# Side-chain changes in a minibinder against L-threonylcarbamoyladenylate synthase

The target was a bacterial L-threonylcarbamoyladenylate synthase.

Target sequence: MEVRSVDKYGYESCLGLAAKYILNGKIVCFPTETFYALGVRYDDENCLKRLSDLKGRPESKAFSLIIGSKSELSLLVSDIDPLDEVVTDRLWPAALTVVFKAGENLSSFIMDENNTVAVRIPAHSFALDLAMKIGTPVTATSANRSGMQPSRSPDQVVKYFPCGIDLLIDGGVCDSEKPSTIISLENGNIKILREGVVGSAELYNAVNDYIK

Starting binder sequence: GVEEMRERLEQREGAAKYYGPDDPEIQSLLRRLARAVDAGDEARFDRLEAQINAIFDELTKFD

Predicted complex (target, then binder):
């Protein structure tokens, strides 16, 4: 496992290396606006399998994705509800994951049993800049073994994964004490699957004038 | 043994800090797990751990 400290190698150098590794079919661990995450290309079936095995993750659990711009949703989603458009236009970038009806030909590591895919444009962070630089969807699964608490520091990542990660970007301690919020949008209503950084009041206030 | 159950309990308490600090079902299960540790009741601990892990699996299914 290569480790690259942002403090020692520079932010832009680490960003370029992380993007290069992901685009070349490698597993990269990087800091986000919430916790450390493991990224591989969404369309690299072999690397997705390696990631699933590394985490000890049951195949029934789909990995969430980060994207750098809303135009990337066309790679992932079959239909976008008007409320999905409003929510994402007003709230993204944010620590807010939205569950959409999946498009065609997505890996079973990305699409869950209900034919849904979980996506965010992450709040301002190394993860946002990385997603923008890569320009194609990337996994952002928490850097822990399945069922364990998330990693907030590079030391926690190394404890969980002494091997199996190709590159770890050391951006220091992630300050968040909450995960991303997860929602789905059905029949003109917001369904909160998990409340995290973006609270229910903020969600409702952002779309209150639209939902009437 | 008891020490192993205590370590597993601490791991569940660590996860609950992030995924269910205000969930009354999770907090009740944590208290019941602690009592099973105090009693040395491995069978009860295992049943309760399976219940709390099912809740965590749902909360983290996209993580």
């Amino acid at each position: 496992m290569e480790v690259r400290s942002v403090d020692k190698y520079g932010y832009e150098s680490c960003l370029g290396l992380a993007a290069k590794y992901i685009l070349n079919g490698k597993i990269v661990c990087f800091p986000t606006e919430t916790f450390y995450a493991l990224g591989v290309r969404y369309d690299d079936e072999n690397c997705l399998k390696r990631l699933s095995d590394l985490k000890g993750r049951p195949e029934s659990k789909a990995f969430s994705l980060i994207i750098g711009s809303k135009s990337e949703l066309s790679l992932l989603v079959s239909d976008i509800d008007p409320l999905d458009e409003v929510v994402t236009d007003r709230l993204w970038p944010a620590a807010l994951t939205v569950v959409f009806k999946a498009g065609e030909n997505l890996s079973s590591f990305i699409m869950d049993e209900n034919n849904t895919v979980a996506v965010r444009i992450p709040a301002h962070s190394f993860a946002l800049d990385l997603a923008m630089k890569i320009g194609t969807p990337v996994t952002a699964t928490s850097a822990n073994r399945s069922g364990m608490q998330p990693s907030r520091s590079p030391d926690q990542v190394v404890k969980y994964f002494p091997c199996g990660i190709d590159l770890l970007i050391d951006g220091g301690v992630c300050d968040s004490e909450k995960p991303s919020t997860i929602i789905s949008l059905e029949n003109g209503n917001i369904k909160i699957l998990r409340e995290g950084v973006v609270g229910s009041a903020e969600l409702y206030n952002a779309v209150n004038d639209y939902i009437k | 043994g008891v020490e192993e159950m205590r370590e597993r309990l601490e791991q569940r308490e660590g996860a609950a800090k992030y995924y269910g600090p205000d969930d009354p079902e999770i907090q009740s299960l944590l208290r019941r797990l602690a009592r099973a540790v105090d009693a040395g009741d491995e069978a009860r601990f295992d049943r309760l751990e399976a219940q709390i892990n099912a809740i965590f699996d749902e909360l983290t299914k996209f993580d």

All structures and binding effects were computed rather than measured.

## Round 1: lysine in place of Tyr18

Tyr18, in the binder's first helix, lay against target Phe35, Gln149, Pro150, Arg152 and Glu177. The modeled complex suggested that lysine here loosened binding relative to the starting design, which remained the running best. The variant could not be placed reliably on the target. A thin, flexible, charged side chain was probably a poor substitute for a broad aromatic ring.

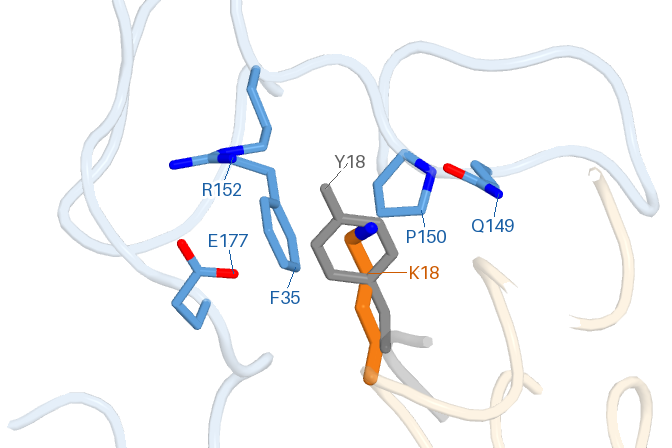
Lysine in place of binder Tyr18 near target Phe35, Gln149, Pro150, Arg152 and Glu177, with the old side chain gray, the new one orange and target residues blue. Each close-up shows one of several predicted models, with close polar atoms joined by dashes; the text goes by what most predictions agree on, which may be fewer bonds.

## Round 2: glutamate in place of Arg35

Arg35, in the binder's second helix, had no lasting contact with the target. The predicted binding outlook for glutamate was neutral, and the change was not kept. Glutamate also stayed clear of the target, which likely explained why reversing the charge mattered so little.

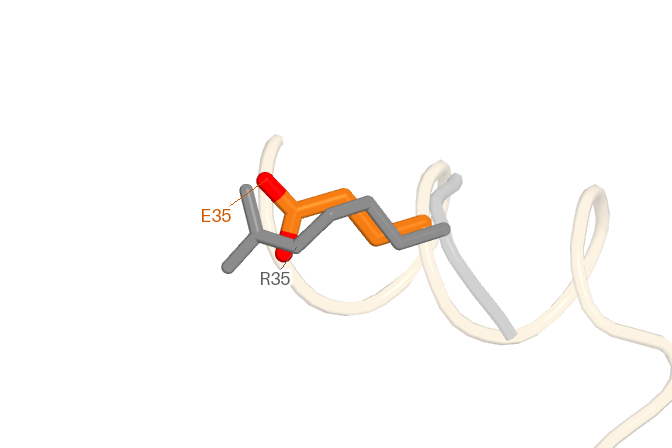
Glutamate in place of binder Arg35, with no target residue near enough to draw.

## Round 3: serine in place of Tyr18

This change again removed the binder ring that rested on target Phe35, Pro150 and their neighbors. The serine variant's affinity was estimated to be lower than that of the running best, and tyrosine stayed. Serine reached only target Pro150, and binder Gln11 lost its contact with target Met148. A hydroxyl without the ring was apparently too small to cover this patch.

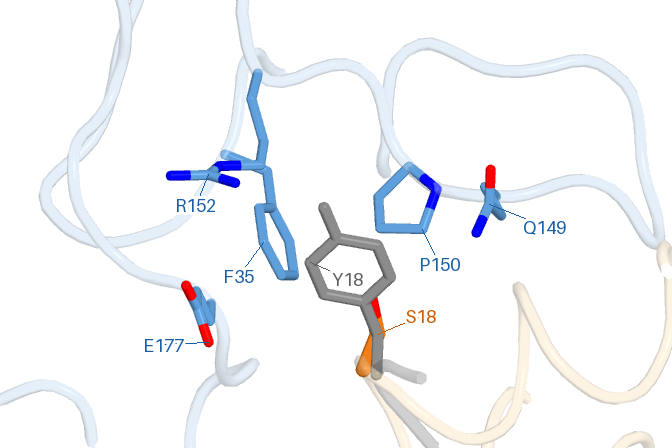
Serine in place of binder Tyr18, with target Phe35, Gln149, Pro150, Arg152 and Glu177.

## Round 4: serine in place of Tyr18 and alanine in place of Asp57

Binder Tyr18 covered the patch around target Pro150, while Asp57, in the binder's third helix, formed a salt bridge with target Lys61. The double variant was predicted to underperform the running best, and neither change was kept.

Ser18 touched target Pro150 and hydrogen-bonded to the Glu177 backbone, Ala57 only grazed target Lys61, and binder Gln11 again left target Met148. Since serine alone had been unfavorable, the missing ring could account for the result.

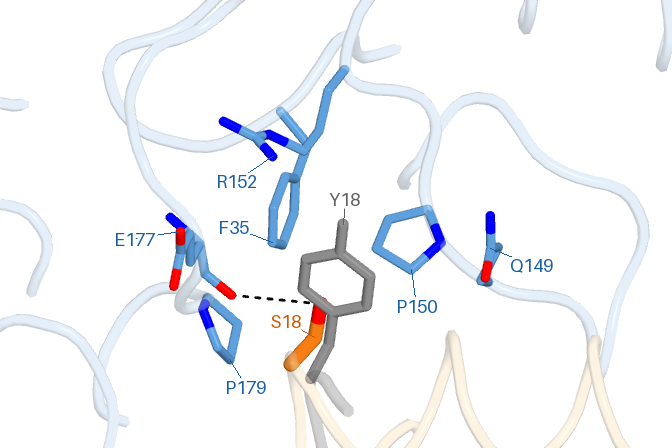
Serine in place of binder Tyr18, with target Phe35, Gln149, Pro150, Arg152, Glu177 and Pro179.

## Round 5: glutamate in place of Gln51 and tryptophan in place of Phe62

Gln51, in the binder's third helix, had no stable target contact. Phe62, in its C-terminal tail, packed against target Val99, Ala118 and Ile182, and its backbone hydrogen-bonded to target Ser64. Together the changes were a predicted gain for binding, and this variant became the running best.

Trp62 kept those interactions and also reached target Ala62, Asp112 and Val117. Next to it, binder Lys61 gained salt bridges to target Asp112 and Glu113, while Glu51 remained off the interface. The larger ring plausibly filled this mostly nonpolar pocket better, although the two changes were not tested separately.

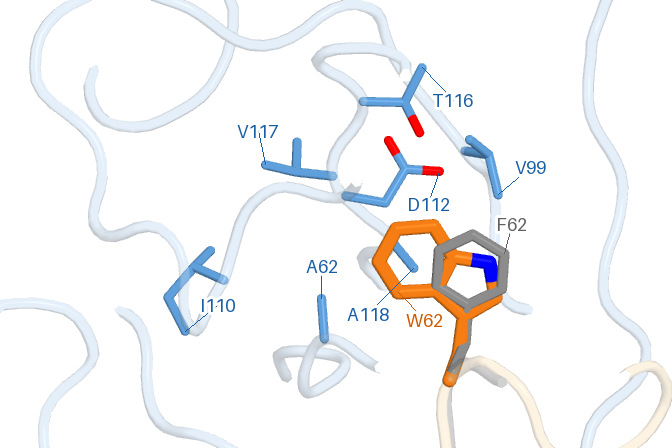
Tryptophan in place of binder Phe62, with target Ala62, Val99, Asp112, Val117 and Ala118.

## Round 6: histidine in place of Gly14 and valine in place of Lys61

Gly14, in the binder's first helix, just brushed target Gln149. Binder Lys61 paired with target Asp112 and Glu113, and its backbone hydrogen-bonded to target Arg57. Next to the running best, the variant was predicted to bind far worse, and it was discarded.

No dependable binding mode emerged. Valine could not form the salt bridges, and histidine may have crowded a spot where glycine had needed little room. Either change, or both, could have been responsible.

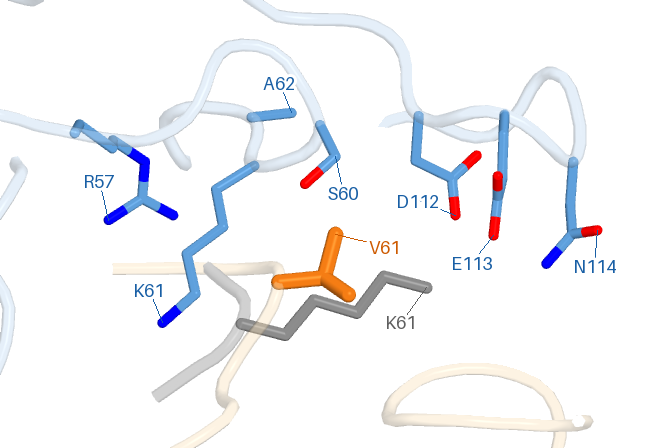
Valine in place of binder Lys61, with target Arg57, Asp112, Glu113 and Asn114.

## Round 7: lysine in place of Asp63

Asp63, the binder's last residue, formed a salt bridge with target Arg194 and hydrogen-bonded through its backbone to target Lys55, Arg57 and Thr141. The modeled complex suggested that lysine greatly loosened binding compared with the running best, so aspartate was retained. The variant's position on the target was uncertain. Adding a positive side chain among a lysine and arginines probably turned attraction into repulsion.

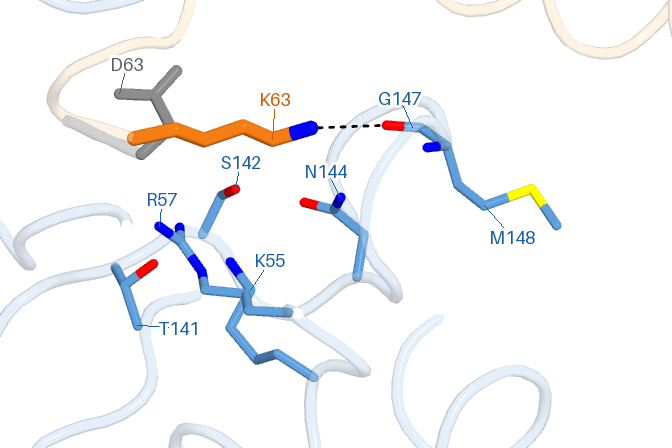
Lysine in place of binder Asp63, with target Lys55, Arg57, Thr141 and Ser142.

## Round 8: asparagine in place of Asp38

Asp38, in the binder's second helix, did not engage the target consistently. The computed binding outlook for asparagine was neutral, and the running best stood. The amide found no partner either, so the charge at this position appeared unimportant to the interface.

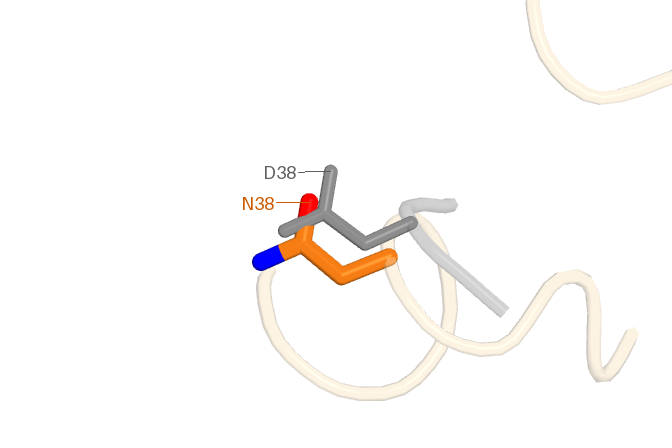
Asparagine in place of binder Asp38, with no target residue within drawing range.

## Round 9: arginine in place of Asn53

Asn53, in the binder's third helix, made no persistent target contact. The arginine variant's affinity was estimated to be close to that of the running best, and it was not adopted. Arg53 likewise made none. Elsewhere, binder Arg12 lost its hydrogen bond to the backbone of target Gly147, suggesting that this bond contributed little.

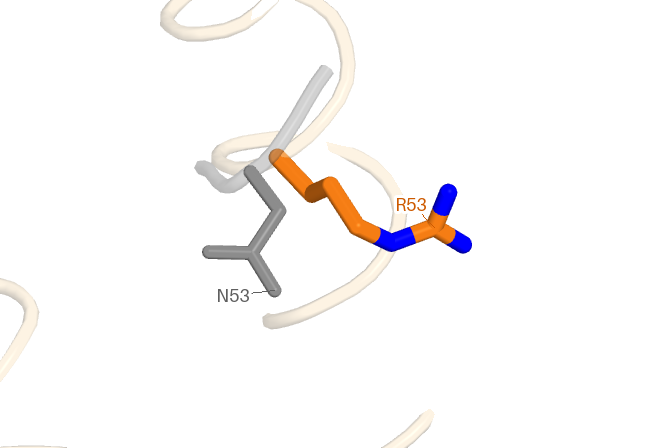
Arginine in place of binder Asn53, with no target residue close enough to show.

## Round 10: alanine in place of Asp57

Binder Asp57 lay against target Lys61 and formed a salt bridge with it. The alanine variant's predicted binding paralleled that of the running best, which was left unchanged. Alanine scarcely reached the lysine, so the bridge seemed dispensable, as ion pairs competing with water often are. This supported attributing the loss in round 4 mainly to serine at position 18.

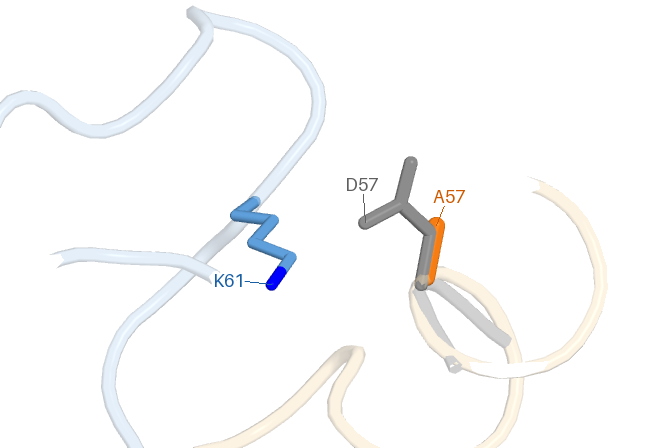
Alanine in place of binder Asp57, with target Lys61.

## Round 11: glutamate in place of Gln11

Gln11, in the binder's first helix, rested on target Met148. Glutamate was binding-neutral in the prediction and was not carried forward. Being similar in shape, it preserved the Met148 contact, which probably depended more on size than on charge. The hydrogen bond from binder Arg12 to target Gly147 again disappeared without evident cost.

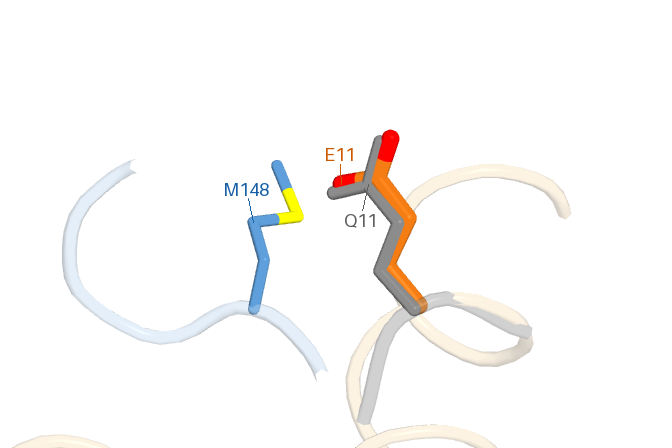
Glutamate in place of binder Gln11, with target Met148.

## Round 12: leucine in place of Arg12 and phenylalanine in place of Trp62

Binder Arg12 hydrogen-bonded to the target Gly147 backbone, and Trp62 occupied the pocket around target Val99, Val117 and Ile182. Next to the running best, this variant was expected to bind worse, and both changes were dropped.

Leu12 made no regular target contact. Phe62 kept its backbone bonds to target Ser64 but no longer touched target Ala62, Asp112 or Val117, and binder Lys61 lost its salt bridges. Because the Arg12 bond had been lost harmlessly before, the smaller ring was the likelier cause, though it was not isolated.

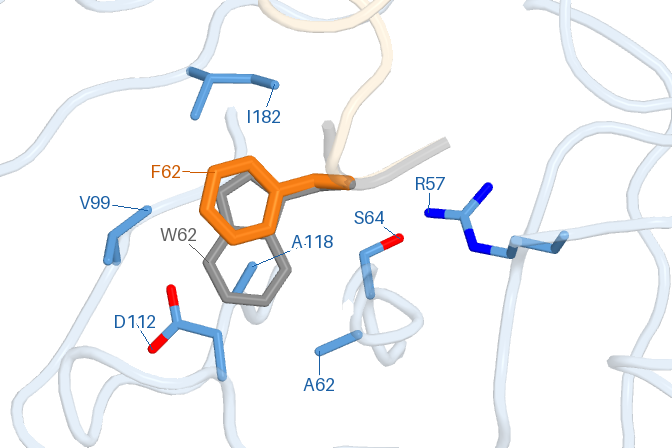
Phenylalanine in place of binder Trp62, with target Ala62, Ser64, Val99, Asp112, Ala118 and Ile182.

## Round 13: valine in place of Ala15

Ala15, in the binder's first helix, made only glancing contact with target Gly147 and Gln149. The modeled complex suggested that valine tightened binding greatly, and the variant became the new running best. Val15 packed against target Met148 and Gln149. Its extra methyl groups probably closed a gap between helix and target loop, burying nonpolar surface about one turn from binder Tyr18.

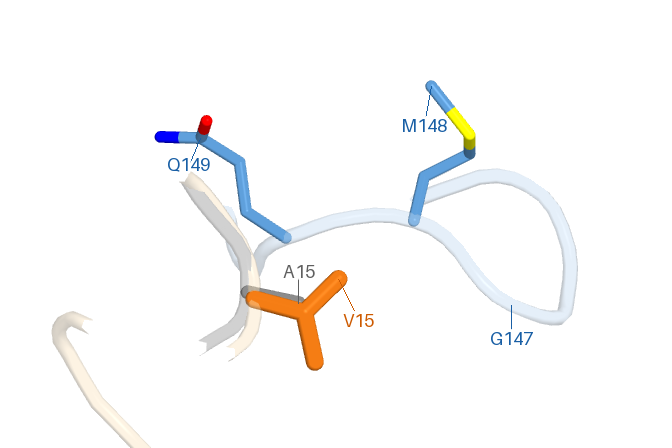
Valine in place of binder Ala15, with target Gly147, Met148 and Gln149.

## Round 14: alanine in place of Val15 and arginine in place of Tyr18

Binder Val15 sat against target Met148 and Gln149, and Tyr18 covered the adjoining patch from Phe35 to Glu177. The predicted binding outlook for the pair was strongly negative, and the running best was kept.

Ala15 only skimmed target Gln149. Arg18 touched target Phe35 and Pro150 and hydrogen-bonded to Gln149, but lost Arg152 and Glu177. Binder Gln11 and Arg12 also lost their contacts, while binder Lys17 no longer sat near the like-charged target Arg152. Undoing the valine could alone explain a large drop, so arginine's share remained unclear.

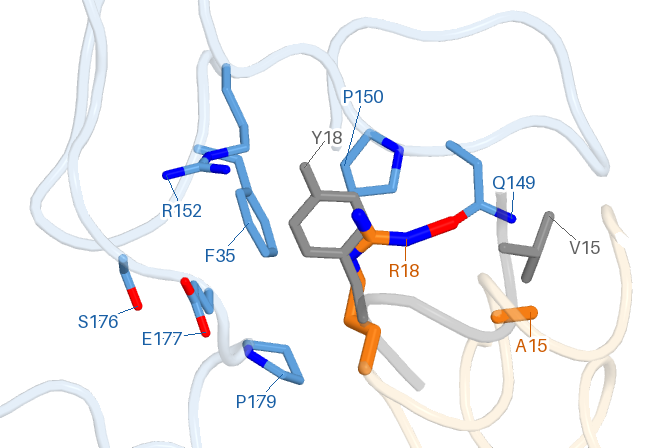
Arginine in place of binder Tyr18 and alanine in place of Val15, with target Phe35, Gln149, Pro150, Arg152 and Glu177.

## Round 15: glutamate in place of Tyr19 and asparagine in place of Lys61

Tyr19, in the binder's first helix, lay on target Pro150, Pro179 and Arg194. Binder Lys61 bridged to target Asp112 and Glu113. The variant's affinity was estimated to be far lower than that of the running best, and it was set aside.

No trustworthy complex was obtained. Glutamate removed a ring suited to packing on prolines, and asparagine removed the charge facing the acidic loop. Their effects could not be separated.

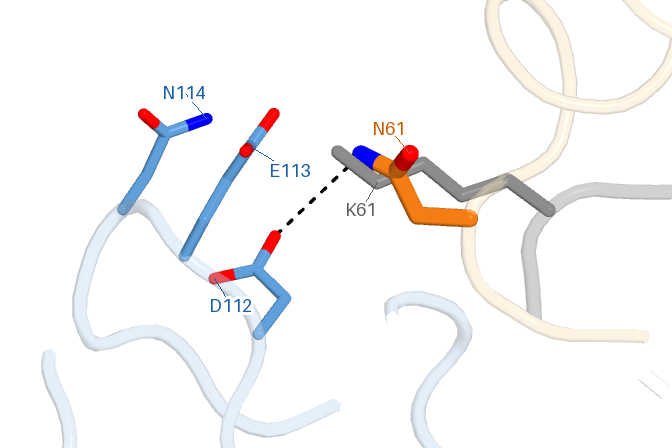
Asparagine in place of binder Lys61, with target Asp112, Glu113 and Asn114.

## Final design and target preferences

The best design overall came from round 13 and carried Val15, Glu51 and Trp62. Its interface was modeled with confidence, and it was predicted to bind far better than the starting design.

Final binder sequence: GVEEMRERLEQREGVAKYYGPDDPEIQSLLRRLARAVDAGDEARFDRLEAEINAIFDELTKWD

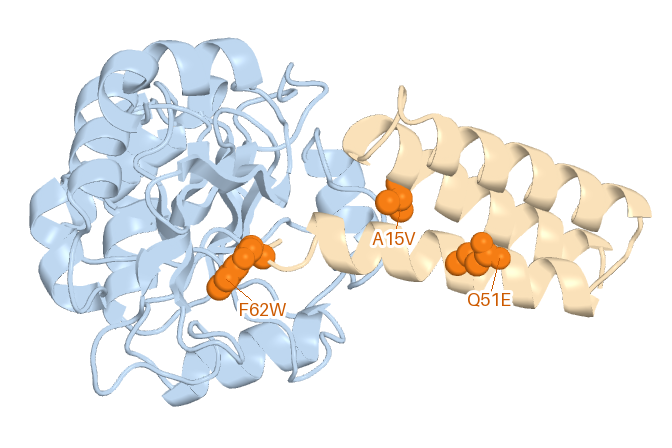
The whole final complex, with the target pale blue, the binder pale orange and side chains differing from the start as orange spheres.

The predictions favored a binder that held the target with both its first helix and its tail. In the helix, they favored a compact nonpolar valine at position 15 against target Met148 and Gln149, and an aromatic tyrosine at 18 against target Phe35 and Pro150. Tyr19 on the target prolines also looked worth keeping, although it was never changed alone.

In the tail, they favored an acidic residue at 63 near target Lys55, Arg57 and Arg194. Paired changes also pointed to a large aromatic at 62, tryptophan over phenylalanine, and to lysine at 61 facing target Asp112 and Glu113.

Binder positions 11, 35, 38, 53 and 57 tolerated the changes tried. The predictions argued against shrinking position 15 to alanine, replacing the ring at 18 with a small or positively charged side chain, and putting a positive charge at 63.